Substitutions in a nanobody against a Thermotogota DUF1659 domain-containing protein

Target sequence: MGLGSTVVNLSNAKRLQIVWDTGLVQDGEPIYYRQSIPVDSSITEQEAYDAAYNLASLTTYTISEIRLISTDSLGPID

Starting nanobody sequence: QVQLVESGGGSVQAGGSLRLSCAASGSASRIRTYGWFRQAPGKEREGVAALSVVLGTTYYADSVKGRFTVSLDNAKNTVYLQMNSLKPEDTALYYCAAVFMVLDDWENEEDYDYWGQGTQVTVSA

Here is the predicted structure of the unmutated complex.
């Protein structure tokens, strides 16, 4: 198929990325750790943010950045 | 800012060897993880190998274990992928990737911030 086809979202996947500040230093620079967690495609931004901070309460690492990444696969109705 | 440039690709017969290079420039001293990815025509890009600068560890996809070796030359900010015992299924465009962080999942391409243009590897039967 191609142009003129009715499109649908064939799949959606979301990942919650958290950048942790480990509190460690190497060569004068902080060591960061990026964790990537597959999450339910219906998760909201608020839910993802809260989940990250709930995880932070379980570790001495602190949050430096949170990203919610969505990947959509698109295709024709057939 | 980091720039990554791959080289060393080419054509080789099955059973042969190639060595890919990835030269990093700019803020290259900040790189903490290097990854090698590949994409065959009509397929999704997949992780091949990675090296953690912080941990000193290397990681490999099951399909390449024992055949491929990733290494780093700190003085040249250059990561290498030695590919031995090449098979036709290794035919792909090979990409170098990098990030300033330790990763929990080396295979996840979304976790890498810097990418090269790719170098083609073709393995004929």
């Amino acid at each position: 198929m191609g142009l003129g086809s009715t499109v649908v979202n064939l799949s959606n996947a979301k990942r919650l990325q958290i950048v942790w500040d480990t509190g460690l230093v190497q060569d004068g620079e902080p060591i960061y750790y990026r964790q990537s967690i597959p999450v339910d495609s219906s998760i909201t931004e608020q839910e993802a943010y809260d989940a990250a901070y709930n995880l932070a309460s379980l570790t001495t690492y602190t949050i430096s950045e949170i990203r919610l990444i969505s990947t959509d696969s698109l295709g024709p109705i057939d | 800012q980091v720039q990554l440039v791959e080289s060393g690709g080419g054509s080789v017969q099955a059973g042969g060897s190639l060595r890919l290079s990835c030269a990093a420039s700019g803020s290259a001293s900040r790189i903490r993880t290097y990854g090698w990815f590949r994409q065959a025509p009509g397929k999704e890009r997949e992780g091949v190998a990675a090296l953690s600068v912080v941990l000193g560890t290397t990681y490999y996809a099951d399909s390449v274990k024992g055949r491929f070796t990733v290494s780093l030359d700190n003085a040249k900010n250059t990561v290498y992928l030695q590919m031995n015992s090449l098979k036709p299924e290794d035919t792909a465009l090979y990409y170098c990737a990098a990030v300033f962080m330790v990763l929990d999942d080396w295979e996840n391409e979304e976790d890498y911030d810097y990418w090269g243009q790719g170098t083609q590897v073709t393995v004929s039967a």

The site lies on the target's strands, centred on the stretch from Ile31 to Ser36, with Arg15, Gln17 and Arg67 nearby. The starting binder pairs its CDR3 backbone with target Tyr32 and Arg34 through Val102 and Asp104. Binder Met101 and Leu103 pack against Arg34, and binder Asp113 forms a salt bridge with it.

Numbering is sequential along each chain, not by an antibody scheme, and positions 99 to 113 all belong to the binder's CDR3. Each variant is compared with the parent sequence, the best design up to that point. All structures and binding effects here come from computation, not measurement.

1. Should the binder carry L103M+D104E, its predicted affinity for the target falls. Met103 only grazes target Tyr33 and Arg34, whereas leucine packs against Arg34. Glu104 keeps the contacts of aspartate, but binder Asn108 and Asp113 lose their bonds to target Ser36 and Arg34. New CDR1 contacts with target Gln26 and Glu29 apparently do not compensate.

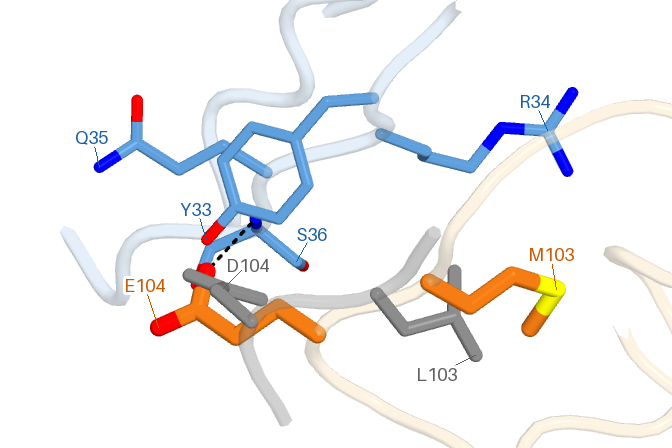
L103M+D104E beside target Tyr33, Arg34, Gln35 and Ser36, with old side chains in gray, new ones in orange and target residues in blue. Each close-up shows one of several predicted models, with close polar atoms joined by dashes; the description keeps to bonds found in a majority of the models.

2. Relative to the parent sequence, V102M+D113R is predicted to give an equivalent binder. Met102 keeps the backbone pairing and reaches target Ile31 as well as Tyr33. Arg113 gives up the salt bridge to target Arg34, while binder Arg30 in CDR1 gains one to target Glu29. Gains and losses may cancel, and the parent stays.

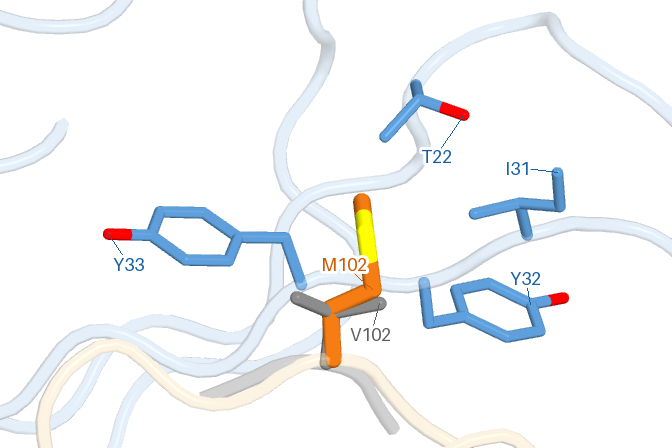
V102M with target Ile31, Tyr32 and Tyr33.

3. If the binder takes on M101Q+V102Y, its engagement with the target will likely be severely impaired. No reliable pose emerges. In the parent, Met101 packs against target Val19, Tyr32 and Arg34, and Val102 against Tyr33. A polar amide or a bulky ring could disturb this patch, but their effects cannot be separated.

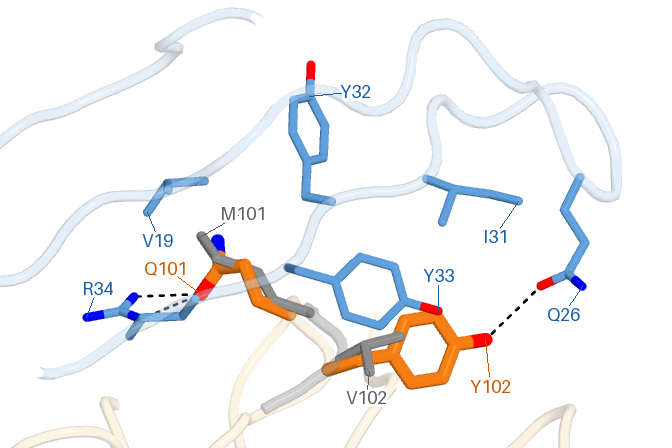
M101Q+V102Y near target Val19, Tyr32, Tyr33 and Arg34.

4. The V102F+D104E+D113E variant is predicted to bind far worse, and its placement on the target is uncertain. Both acids keep their charge but grow longer, and a ring again replaces the valine that pairs with the target strand. Any of these could misalign the loop.

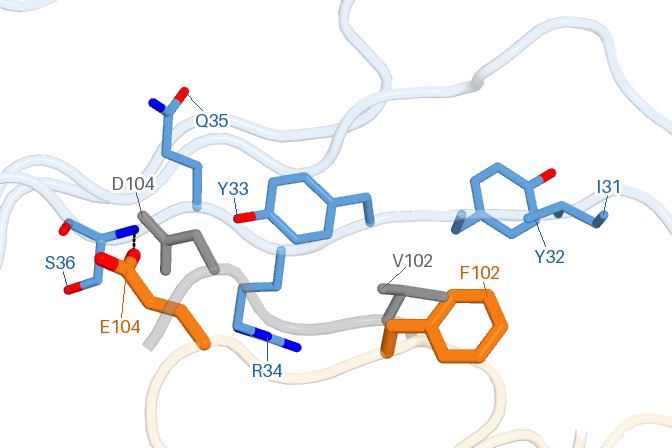
V102F and D104E along the target strand from Ile31 to Ser36.

5. Should the binder carry L103Y alone, its affinity is expected to fall. The parent's leucine rests against target Arg34, between the binder's two strand-pairing residues. With no trustworthy pose for tyrosine, a poor fit of its rigid, polar ring is only an inference.

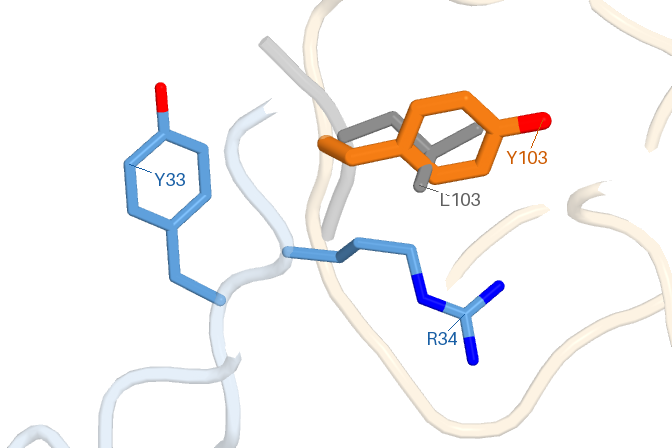
L103Y next to target Tyr33 and Arg34.

6. Relative to the parent sequence, V99D+M101A+E107M makes a better binder in the prediction. Val99 hardly reaches target Arg34, but Asp99 forms a salt bridge with it, a plausible source of the gain. Ala101 trades contact with target Val19 for Tyr33, keeping Tyr32 and Arg34. Position 107 makes no lasting contact either way. CDR1 also engages target Gln26 and Glu29, while binder Asn108 loses its hydrogen bond to target Ser36. All three substitutions are carried forward.

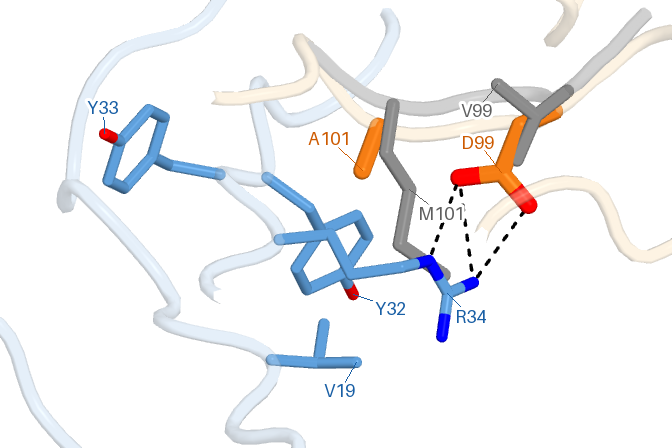
V99D and M101A among target Val19, Tyr32, Tyr33 and Arg34.

7. If the binder takes on D104H+N108Y, its engagement will likely be enhanced. His104 retains the backbone pairing and the packing against target Tyr33 and Gln35, and exchanges a hydrogen bond to the Ser36 backbone for one to Tyr33. Tyr108 lies against target Arg15, which asparagine only brushes in this parent, and aromatic rings often suit arginine. Either change may help, and both join the parent sequence.

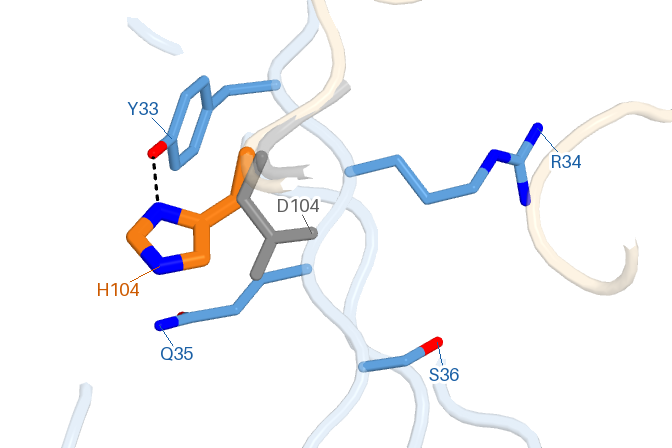
D104H beside target Tyr33, Arg34, Gln35 and Ser36.

8. The L103I+Y108R+D111T variant is modelled as binding far worse. Ile103 loses most of its contact with target Arg34, and Arg108 brings a positive charge close to target Arg15. Thr111 keeps the backbone hydrogen bond to target Arg34 but lacks aspartate's bonds to Gln17 and Ser36. Neighbouring contacts from binder His104 and Glu110 also go, so the damage appears widespread.

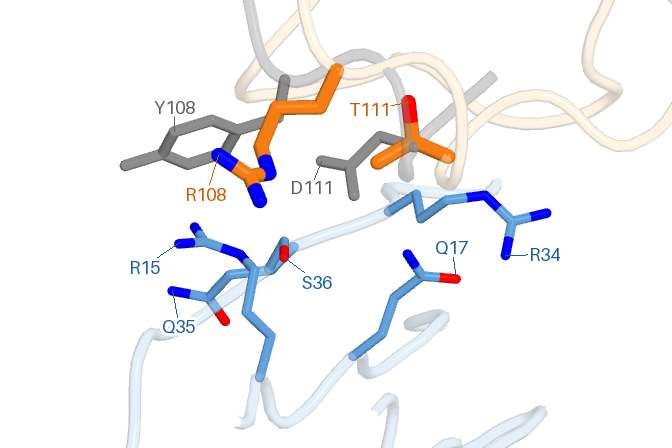
Y108R and D111T with target Arg15, Gln17, Arg34 and Ser36.

9. Should the binder carry V102I, its predicted affinity holds steady. Isoleucine preserves the backbone bonds to target Tyr32 and Arg34 and the packing against Tyr33. Like methionine earlier, it also reaches target Ile31 with no net benefit, so valine stays.

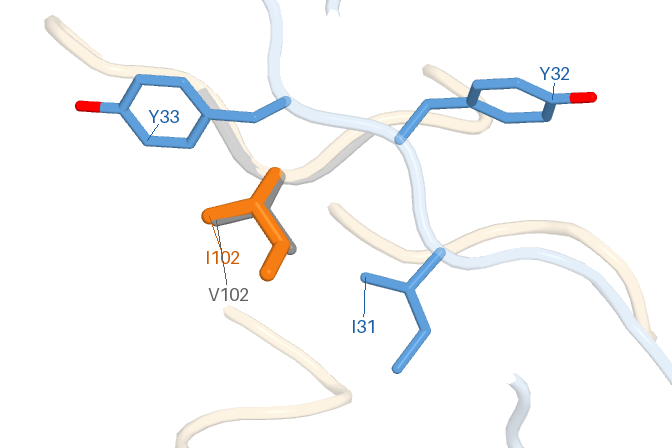
V102I against target Ile31, Tyr32 and Tyr33.

10. Relative to the parent sequence, H104Y is expected to make a poorer binder. Tyrosine keeps the backbone pairing with target Arg34 and the packing against Gln35, but neither hydrogen-bonds to Tyr33 nor packs against it. As this substitution comes alone, losing touch with target Tyr33 is a likely cause.

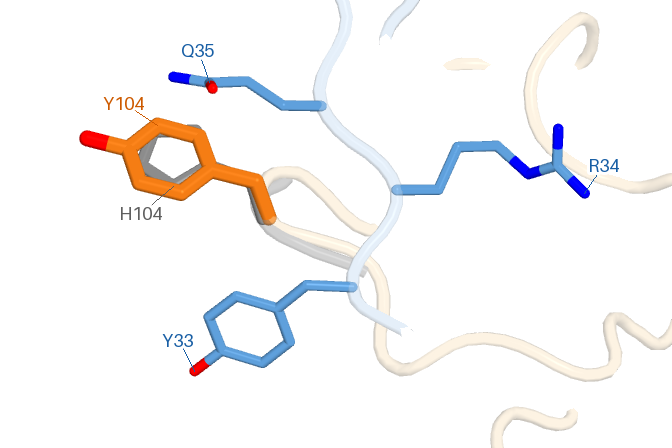
H104Y near target Tyr33, Arg34 and Gln35.

11. If the binder takes on V54T+D99W, its engagement will likely be greatly impaired. Thr54, in CDR2, gains a backbone hydrogen bond to target Gln26 and packs against Ile31, both of which valine scarcely meets. Trp99 packs against target Arg34 but cannot form a salt bridge. That loss is the likelier explanation, though it is not isolated.

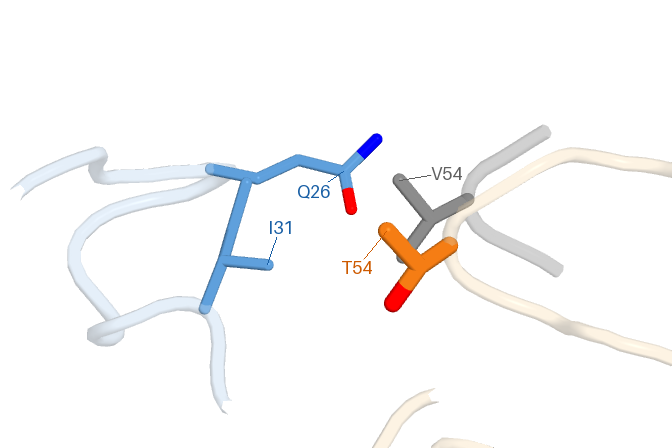
V54T with target Gln26 and Ile31.

12. The V102H+D111R+D113N variant is predicted to bind much worse and yields no dependable pose. In the parent, Asp111 hydrogen-bonds to target Gln17 and Ser36, and Asp113 bridges target Arg34 and Arg67. Removing both acids and adding an arginine probably suits this basic surface poorly, and position 102 again receives a ring.

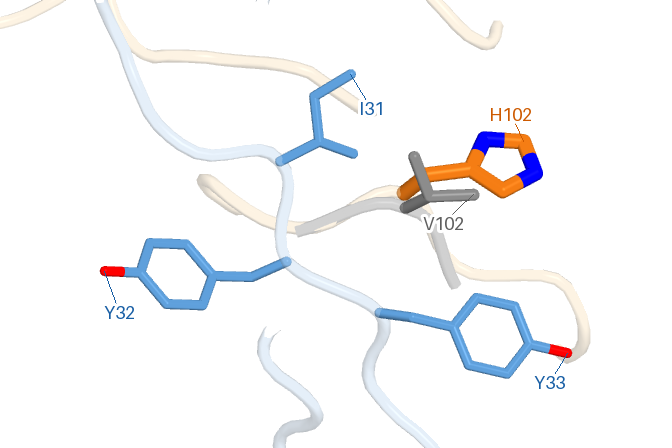
V102H, laid onto the parent's pose, beside target Ile31, Tyr32 and Tyr33.

13. Should the binder carry L103P+D113N, its expected affinity falls steeply. The complex cannot be modelled with confidence. Proline restricts the backbone in the middle of the strand-pairing segment, and neutral asparagine cannot form salt bridges with target Arg34 and Arg67. Either could contribute.

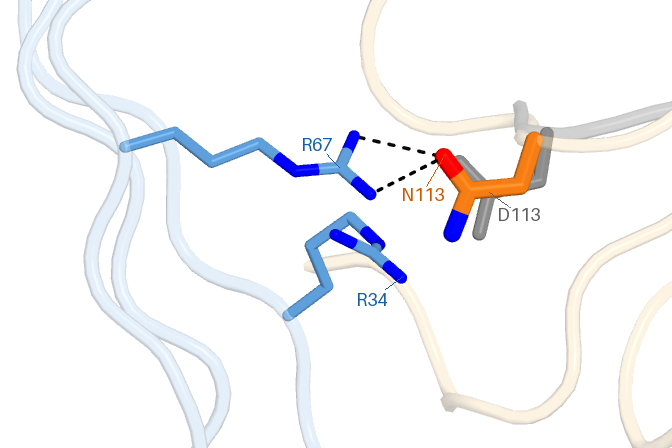
D113N with target Arg34 and Arg67.

14. Relative to the parent sequence, A101Y+H104I+Y108I gives an equivalent binder by computation. Tyr101 reaches target Val19 in place of Tyr33. Ile104 lacks histidine's hydrogen bond but still packs against target Tyr33 and Gln35, and Ile108 contacts target Arg15 and Ser36. Binder Arg32 and Val54 gain bonds to target Glu29 and Gln26, respectively. The three substituted positions seem to allow some variety, but the parent is kept.

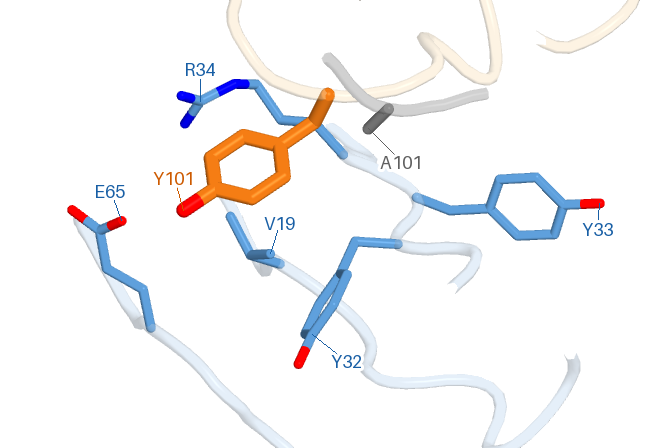
A101Y among target Val19, Tyr32, Tyr33 and Arg34.

15. If the binder takes on L103I+D111L+D113H, its engagement will likely be badly impaired. No credible pose is found. Leu111 has no side-chain group to hydrogen-bond with target Gln17 or Ser36, and His113 offers no negative charge to target Arg34 or Arg67. The share due to Ile103 is unknown.

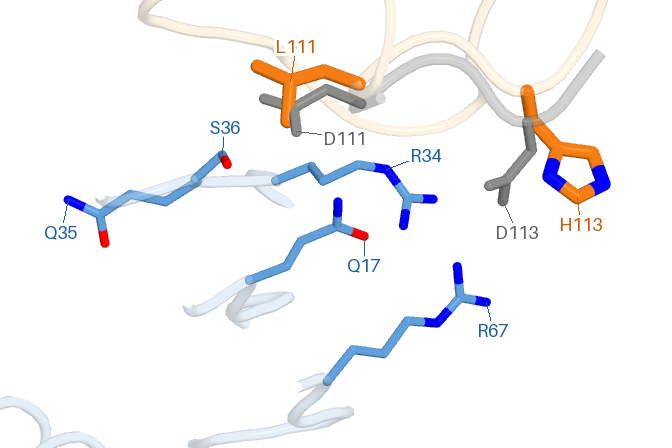
D111L and D113H near target Gln17, Arg34, Ser36 and Arg67.

16. The Y108E+D111T variant binds far worse in the model. Despite its complementary charge, Glu108 makes only glancing contact with target Arg15. Thr111 retains just the backbone bond to target Arg34, and binder His104 slips off target Gln35. An acid at 108 does not appear to make up for the one removed at 111.

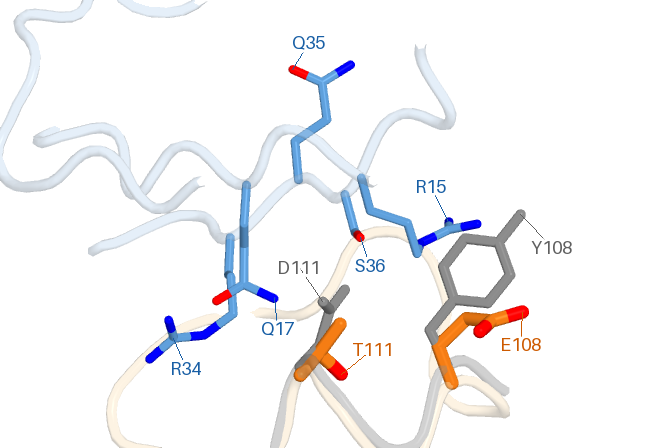
Y108E+D111T with target Arg15, Gln17, Arg34 and Ser36.

17. Should the binder carry V54S+H104D+D113Q, its predicted affinity drops sharply. Ser54 hydrogen-bonds to target Gln26, and Asp104 returns to its original contacts, giving up the hydrogen bond to target Tyr33. Gln113 loses the salt bridges to target Arg34 and Arg67. Binder Asp111 gains one to target Arg15 but lets go of its hydrogen bonds to Arg34 and Ser36, and binder Glu110 releases target Gln17, suggesting that this end of the loop shifts.

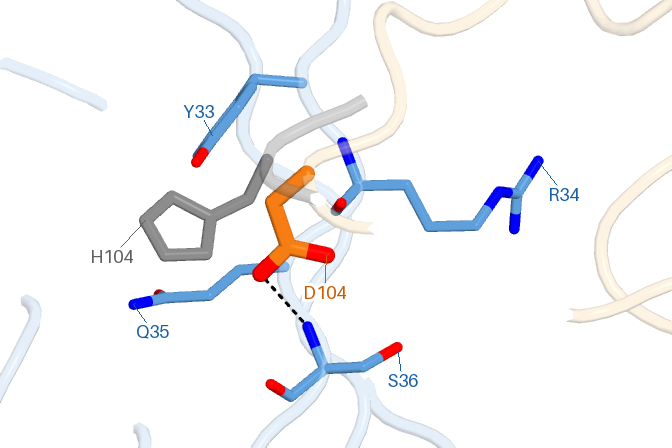
H104D beside target Tyr33, Arg34, Gln35 and Ser36.

18. Relative to the parent sequence, E110Y is predicted to make a better binder. Glutamate and tyrosine make the same backbone hydrogen bond to target Gln17, so the contacts do not explain the gain. Tyr110 enters the parent sequence.

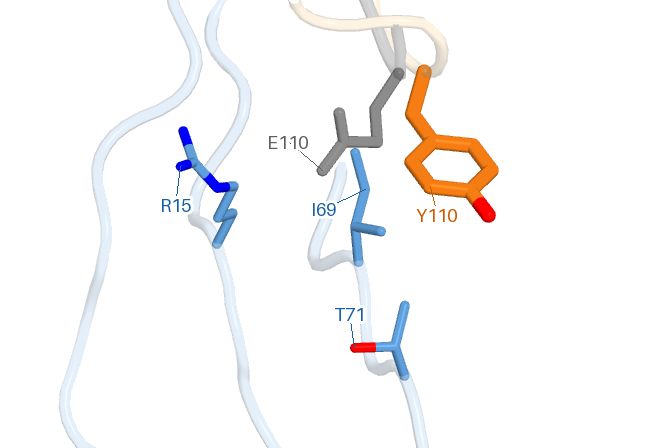
E110Y near target Arg15, Ile69 and Thr71.

19. If the binder takes on Y108K+D111E, its engagement will likely be impaired. Lys108 loses tyrosine's packing against target Arg15 and Ser36, perhaps repelled by the arginine. Glu111 keeps the hydrogen bonds to target Arg34 and Ser36 but loses the one to Gln17 and the packing against Arg34. New contacts from binder Tyr110 to target Arg15 and binder Val54 to target Ile31 seem insufficient to offset this.

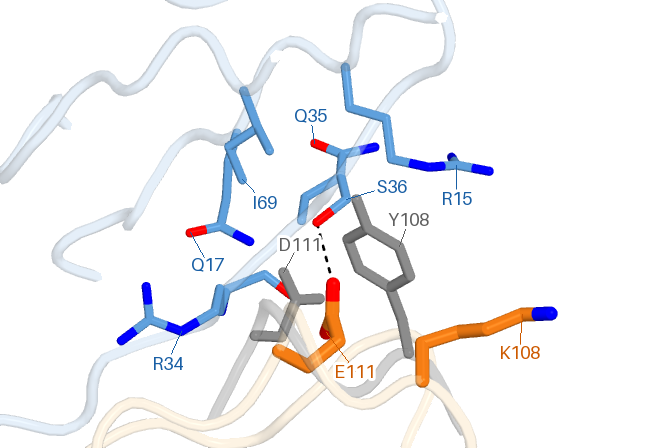
Y108K+D111E with target Arg15, Gln17, Arg34 and Ser36.

The best design is variant 18, which carries V99D+M101A+D104H+E107M+N108Y+E110Y. It is predicted to bind far better than the starting nanobody, with a confidently modelled interface.

Final sequence: QVQLVESGGGSVQAGGSLRLSCAASGSASRIRTYGWFRQAPGKEREGVAALSVVLGTTYYADSVKGRFTVSLDNAKNTVYLQMNSLKPEDTALYYCAADFAVLHDWMYEYDYDYWGQGTQVTVSA

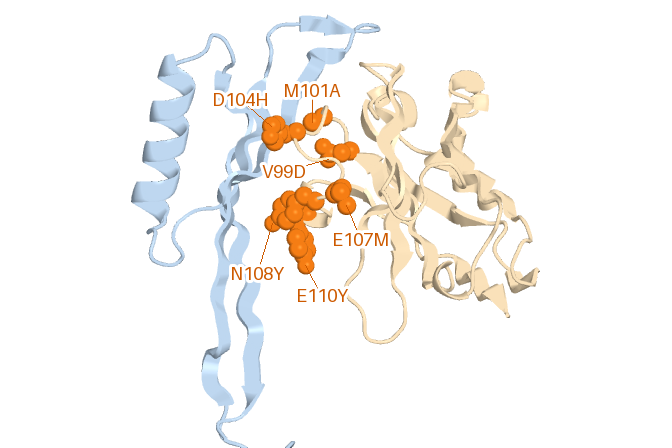
The whole final complex, with the target in pale blue, the binder in pale orange and side chains that differ from the start as orange spheres.

The predictions favor a CDR3 that pairs with the target strand through positions 102 and 104 and surrounds target Arg34 with aspartates. Asp99 forms a salt bridge to Arg34, Asp113 bridges both Arg34 and Arg67, and Asp111 hydrogen-bonds to target Gln17 and Ser36. Every variant that replaces Asp99 or Asp111 fares worse, although always alongside other substitutions. Replacing Asp113 is tolerated once, in the starting background.

Along the strand, the predictions favor an aliphatic side chain at 102, leucine at 103, and a residue at 104 that stays against target Tyr33, with histidine in the best design. Position 101 accommodates nonpolar or aromatic side chains from alanine to tyrosine. Position 108 suits an uncharged packing partner for target Arg15, and tyrosine is preferred to glutamate at 110. At the periphery, the CDR1 arginines contact target Gln26 and Glu29.

The predictions argue against tyrosine at 103 or 104, each tested alone. On the weaker evidence of combined substitutions, they also discourage rings at 102, other replacements for Leu103, charged residues at 108, and removal of the aspartates facing the target's arginines.